Interviewer: An exposed tyrosine lies between two aspartates on a helix of our target, a PadR family transcriptional regulator from Alteromonadaceae. The target sequence is: MISKELNAAISNMLVLAVLRKGPSYGYDIQRRIKMQSDGILDWTEGMLYPVLHRLEKNGFVEARWGEAETGRKRKYYHLLPAGEQHLGEAIDAWYTVSDVLINLTEGE

The binder is a nanobody, numbered sequentially rather than by an antibody scheme, and starts as: QVQLVESGGGLVQAEGSLRLSCLVSGDTSNVLFIGWYRQAPGKQREFVARIILLDYISYADSVRGRFTISKDNSKKTLYLQMGSLQPEDTAVYYCRLRSLRSYWGQGTQVTVSS

Co-folded model of the target and the binder:
Amino acid sequence: MISKELNAAISNMLVLAVLRKGPSYGYDIQRRIKMQSDGILDWTEGMLYPVLHRLEKNGFVEARWGEAETGRKRKYYHLLPAGEQHLGEAIDAWYTVSDVLINLTEGE
Amino acid sequence: QVQLVESGGGLVQAEGSLRLSCLVSGDTSNVLFIGWYRQAPGKQREFVARIILLDYISYADSVRGRFTISKDNSKKTLYLQMGSLQPEDTAVYYCRLRSLRSYWGQGTQVTVSS
């Protein structure tokens, strides 16, 4: 299980990474994160939608109405340039921490 | 196992330019990042630039706007284009590849004269 604290810390980055591959809607974002984590990251709507709202408020994504493959109208989220920049900074920070952790535990 | 070989260092006048190359050979699966570091005499080795996941790039503040990191996957080569060089840029420049292990090249000397 991944702690609440770690989930909160990575949530923006994971959602932005999904949207970097193309626009998507809440259920699909949820599904992709679950699949890519082999079920370990099984987010609820109550966990995901506050993240999407915050990302939209901060100007990292924007929502547009569109039609899913089922024909149902859905709110699609699109990655904005500020969101792409934020994702890059988050990935860089993550790799900085990972490098430190590996150095501290490598070969000892 | 990975091997890194730097080249392109030399003596250059202040405000000049140099392009460093790093030839990468061996197993490059599971790479976290690849980049450049430098060490001036009597100083600790410091970060210069790196390429990370999704080809995002990070620079040290001291080189931002003057140096450009790039790669050519077909040639398995990492580059550092250095412009507006100053005497303070004088150092041995190292190529580094981070996977579960850290691989370093032998270094290439860059000397900037005033």

What kind of evidence do we have?

Designer: None of these binders has been made or assayed, and all structures and outcomes are predictions. That tyrosine is target Y95, flanked by D92 and D99.

Interviewer: The first trial is R50N, in the binder's CDR2. What happens?

Designer: R50 forms a salt bridge with target D92 and hydrogen bonds to its backbone and to T96. The substitution is computed to be unfavorable. No reliable pose emerges, but asparagine probably lacks the necessary reach and charge.

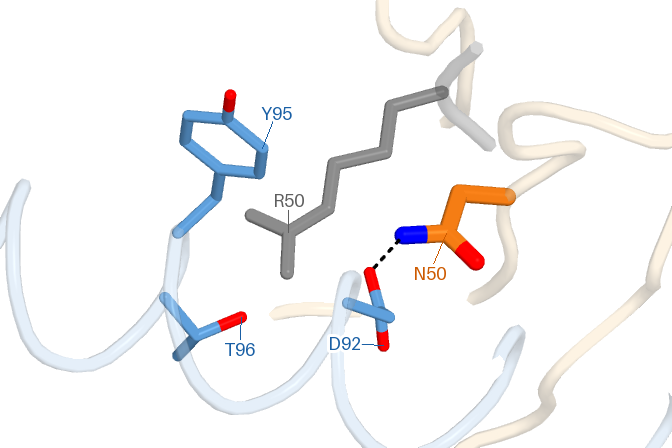
R50N near target D92, Y95 and T96, with the old side chain gray, the new one orange and target residues blue. Only one of the repeated predictions is pictured each time, with dashes for its possible hydrogen bonds; the description keeps to bonds found in a majority of the models.

Interviewer: What about L32F, in CDR1?

Designer: L32 rests against target Y95. Phenylalanine is predicted to improve binding and is carried forward. It touches both Y95 and I102, while binder F33 also gains contact with Y95. The larger ring seems to cover this hydrophobic patch more fully.

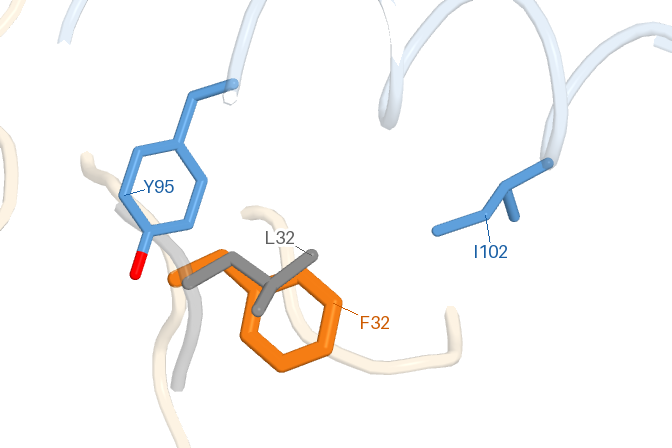
L32F beside target Y95 and I102.

Interviewer: And R98A, in CDR3?

Designer: R98 pairs with target D99 and E108, lies against I102 and hydrogen bonds to N103. Alanine is predicted to be strongly deleterious. Its placement is uncertain, though a methyl group could hardly replace those interactions.

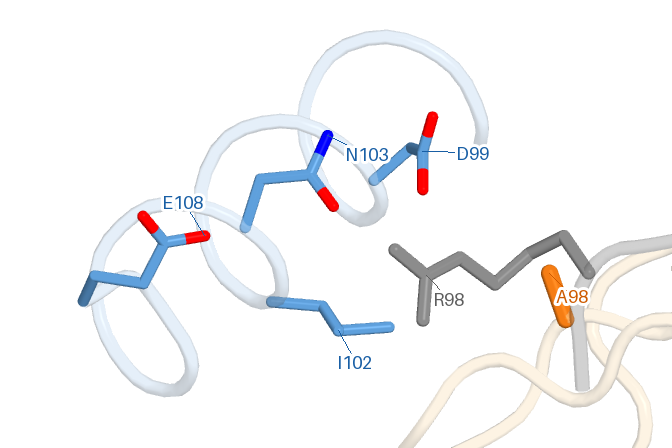
R98A with target D99, I102, N103 and E108.

Interviewer: How does Y56N fare in CDR2?

Designer: Y56 hydrogen bonds to the side chain and backbone of target E84, and lies over E84, G88 and I91. This trial is computed to be highly unfavorable, with no dependable pose. Glycine leaves a flat spot on a helix, which a ring probably covers better than a small amide can.

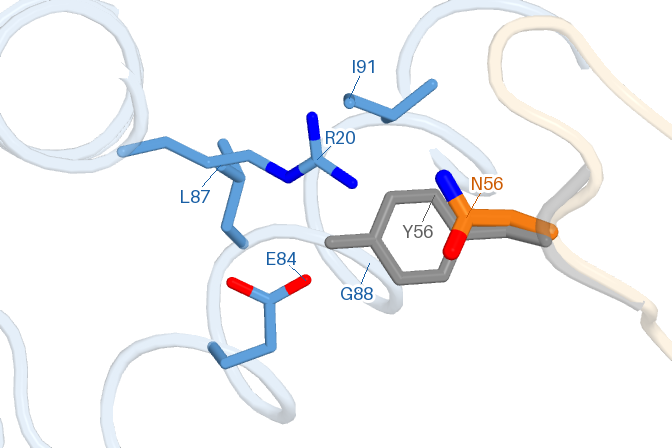
Y56N, laid onto the earlier design's pose, with target R20, E84, L87, G88 and I91.

Interviewer: Back in CDR1, what does F32Q do?

Designer: F32 spans target Y95 and I102. Glutamine is predicted to impair binding. The geometry is unresolved, but a polar amide is presumably a poor partner for that greasy surface.

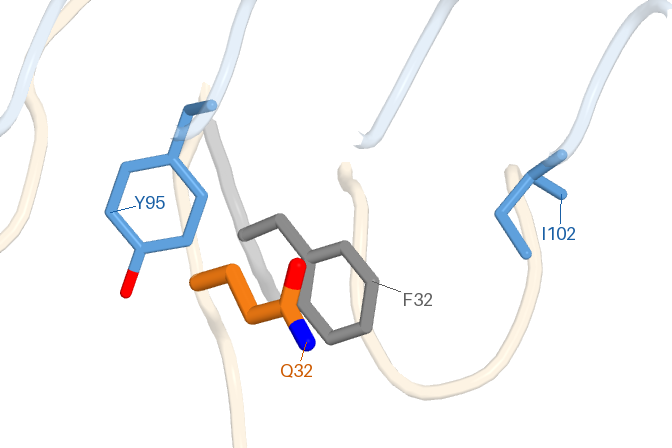
F32Q near target Y95 and I102.

Interviewer: What comes of I52S+R98H?

Designer: I52, in CDR2, touches target I91 and D92, while R98 engages D99, I102, N103 and E108. Together the substitutions are predicted to impair binding severely, and the complex cannot be placed with confidence. Lost packing and lost charge are both plausible causes, and this trial cannot separate them.

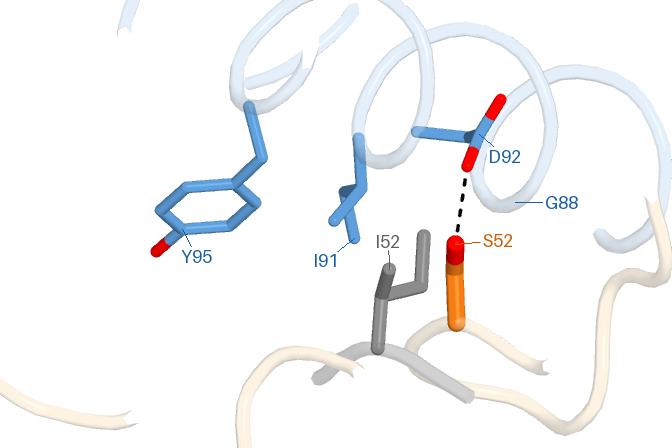
I52S with target G88, I91, D92 and Y95.

Interviewer: And F32N+I52P?

Designer: F32 covers target Y95 and I102, and I52 meets I91 and D92. This pair is computed to be very unfavorable. There is no trustworthy pose to inspect. Asparagine may give up hydrophobic contact and proline may distort the loop, but neither can be blamed alone.

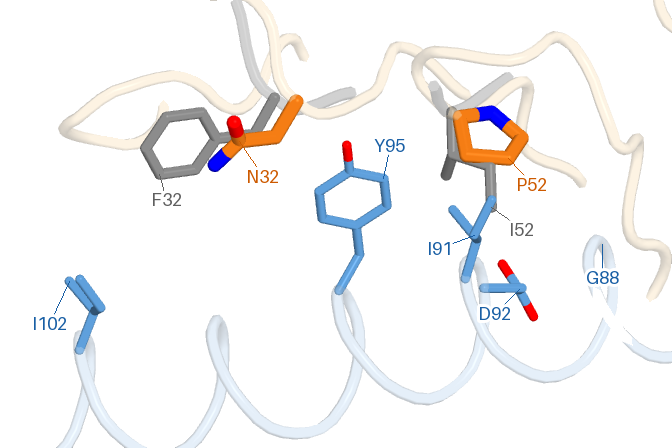
F32N+I52P with target G88, I91, D92, Y95 and I102.

Interviewer: How about R96K, in CDR3?

Designer: Binder R96 makes a salt bridge with target D99. Lysine is predicted to be deleterious, and its contacts remain uncertain. Since the charge is preserved, arginine's reach or its broad hydrogen-bonding tip may matter.

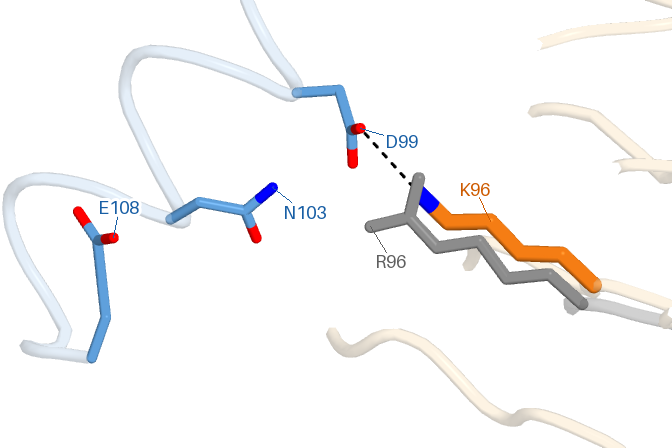
R96K near target D99, N103 and E108.

Interviewer: What does L54M do in CDR2?

Designer: L54 leans on target R20. The substitution is predicted to be neutral, so leucine stays. Methionine finds no consistent partner. Binder I52 gains target Y95 and binder Y56 gains R20, but I52 and L53 lose I91, and Y56 loses its bond to the E84 backbone. These shifts may roughly cancel.

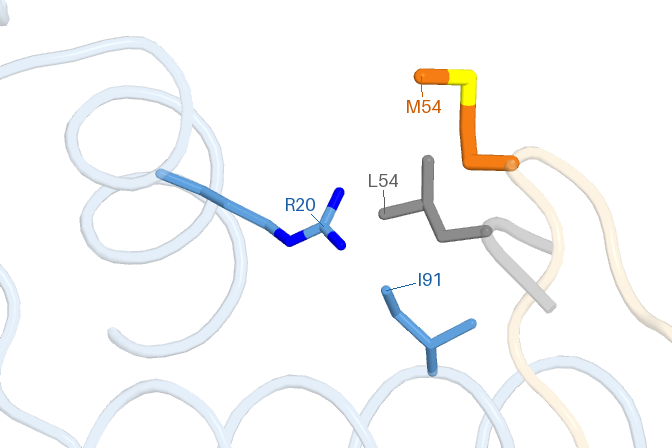
L54M beside target R20 and I91.

Interviewer: And S58G, further along that loop?

Designer: In the best design so far, S58 hydrogen bonds to target D92. Glycine is computed to be unfavorable. Without a settled pose, I can only suggest that losing the hydroxyl, or loosening the backbone, is responsible.

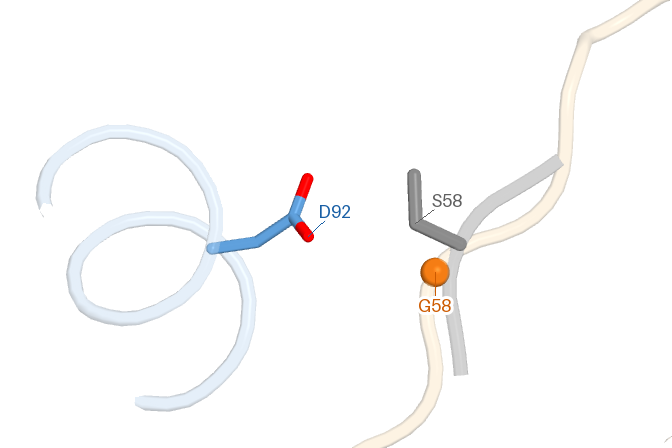
S58G near target D92.

Interviewer: What happens with L53P+Y56F?

Designer: L53, also in CDR2, touches target I91 and Y95, while Y56 covers E84, G88 and I91 and hydrogen bonds to E84. The combination is predicted to be beneficial, and both substitutions join L32F. P53 retains only Y95. F56 gives up the hydrogen bonds but contacts target R20, E84, L87, G88 and I91. Broader ring packing or a stiffer loop could explain the gain, but neither substitution is isolated.

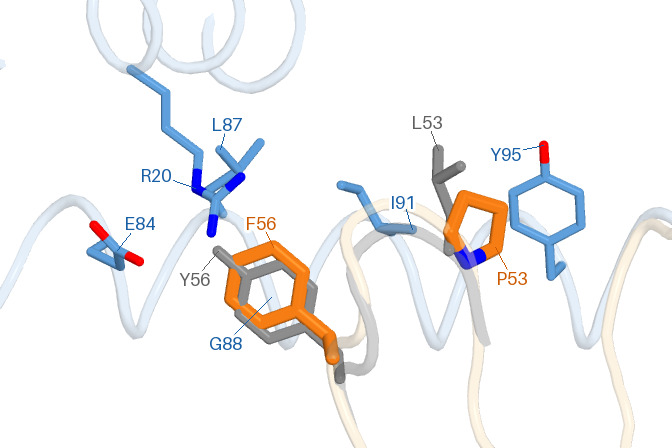
L53P+Y56F with target R20, E84, L87, G88, I91 and Y95.

Interviewer: From there, how does F56W compare?

Designer: F56 sits among target R20, E84, L87, G88 and I91. Tryptophan is predicted to impair binding. It keeps only E84 and G88, which suggests that the double ring is too bulky to settle into the same spot.

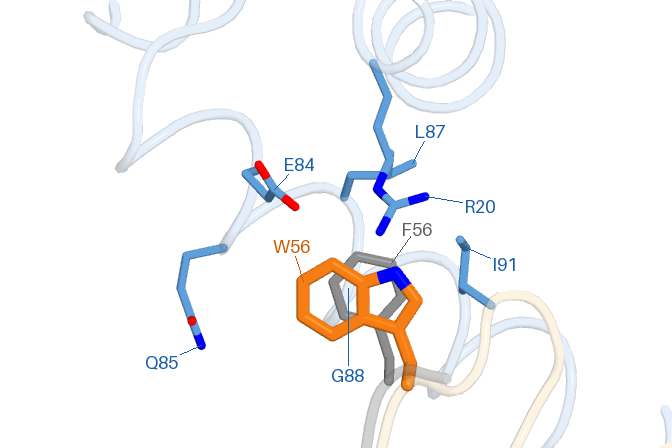
F56W with target R20, E84, Q85, L87, G88 and I91.

Interviewer: What about I52L?

Designer: I52 lies against target I91 and D92. Leucine is computed to be favorable and enters the best design so far. It keeps those contacts and adds Y95. Moving the branch point outward probably lets the same hydrophobic volume reach the tyrosine.

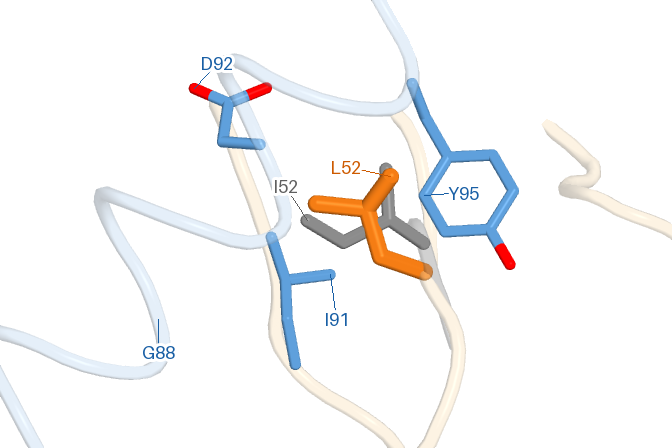
I52L near target G88, I91, D92 and Y95.

Interviewer: And L54F+S102E?

Designer: L54 touches target R20 and hydrogen bonds to it through the binder's backbone. Binder S102, in CDR3, only grazes target E108. The pair is predicted to be neutral and is not kept. F54 spreads over target A17, R20, K21 and I91, but binder F56 loses R20, and the new glutamate lies near the negative charge of target D99. Added packing may be offset by repulsion, though the separate effects are unknown.

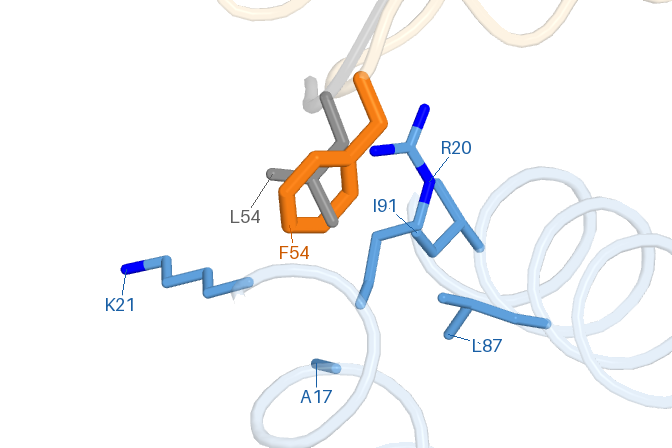
L54F with target A17, R20, K21, L87 and I91.

Interviewer: What does L52Y bring?

Designer: L52 contacts target I91, D92 and Y95. Tyrosine is predicted to be strongly deleterious. It keeps those partners and even hydrogen bonds to D92, against which binder S58 now also rests. However, binder F33 loses Y95, and R50 loses its bond to the D92 backbone. The ring may crowd its neighbors out of position.

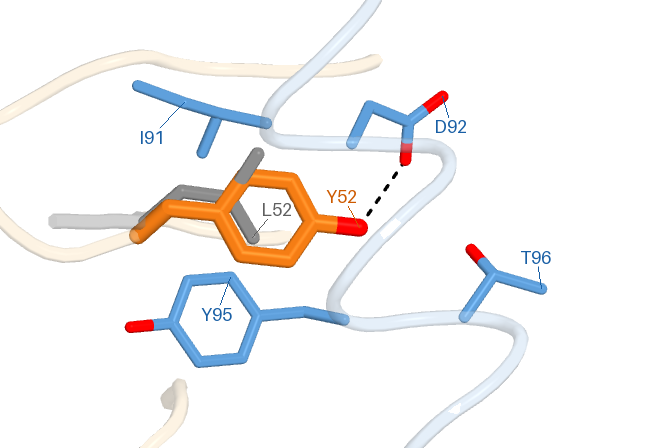
L52Y beside target I91, D92, Y95 and T96.

Interviewer: And L52F?

Designer: Again the starting point is leucine against target I91, D92 and Y95. Phenylalanine is computed to be highly unfavorable. It touches the same residues, but binder F33 and R50 suffer the same losses as with tyrosine. That points to ring bulk, rather than the hydroxyl, as the likely problem.

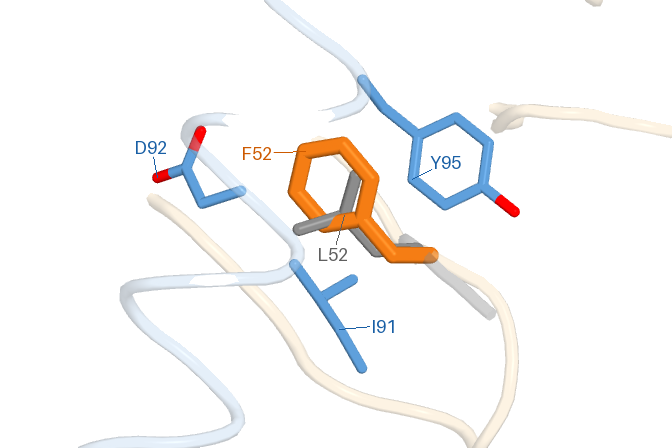
L52F beside target I91, D92 and Y95.

Interviewer: Which design is best overall?

Designer: It carries L32F+I52L+L53P+Y56F and is predicted to bind far better than the start, with moderate confidence in the modelled interface. Its sequence is: QVQLVESGGGLVQAEGSLRLSCLVSGDTSNVFFIGWYRQAPGKQREFVARILPLDFISYADSVRGRFTISKDNSKKTLYLQMGSLQPEDTAVYYCRLRSLRSYWGQGTQVTVSS

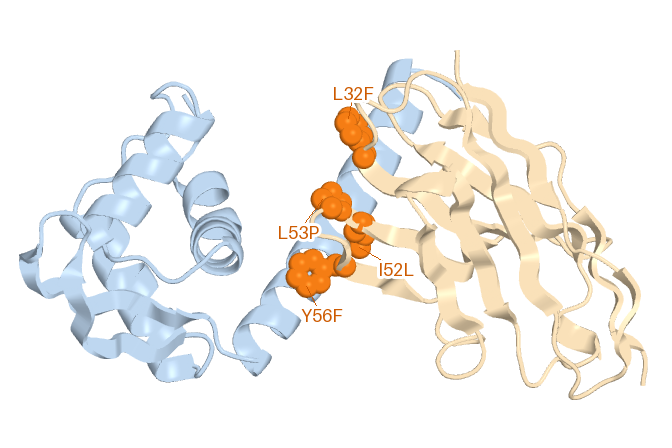
The whole final complex, with the target pale blue, the binder pale orange and side chains that differ from the start as orange spheres.

Interviewer: So what does this target want from a binder?

Designer: The predictions favor close hydrophobic packing along target I91, Y95 and I102, with polar partners for the nearby acids. On the binder, that means arginine at 50 and serine at 58 for target D92, and arginines at 96 and 98 for D99, with 98 also reaching N103 and E108.

For packing, they favor phenylalanine at 32 over target Y95 and I102, leucine at 52, and a single aromatic ring at 56 over target G88. Phenylalanine at 56 and proline at 53 are supported as a pair, while position 54 appears tolerant of other hydrophobic side chains.

They argue against replacing those arginines, even with lysine at 96, and against glycine at 58, polar amides at 32 or 56, tryptophan at 56 and aromatic rings at 52. A larger side chain seems to help only where it fits without displacing its neighbors.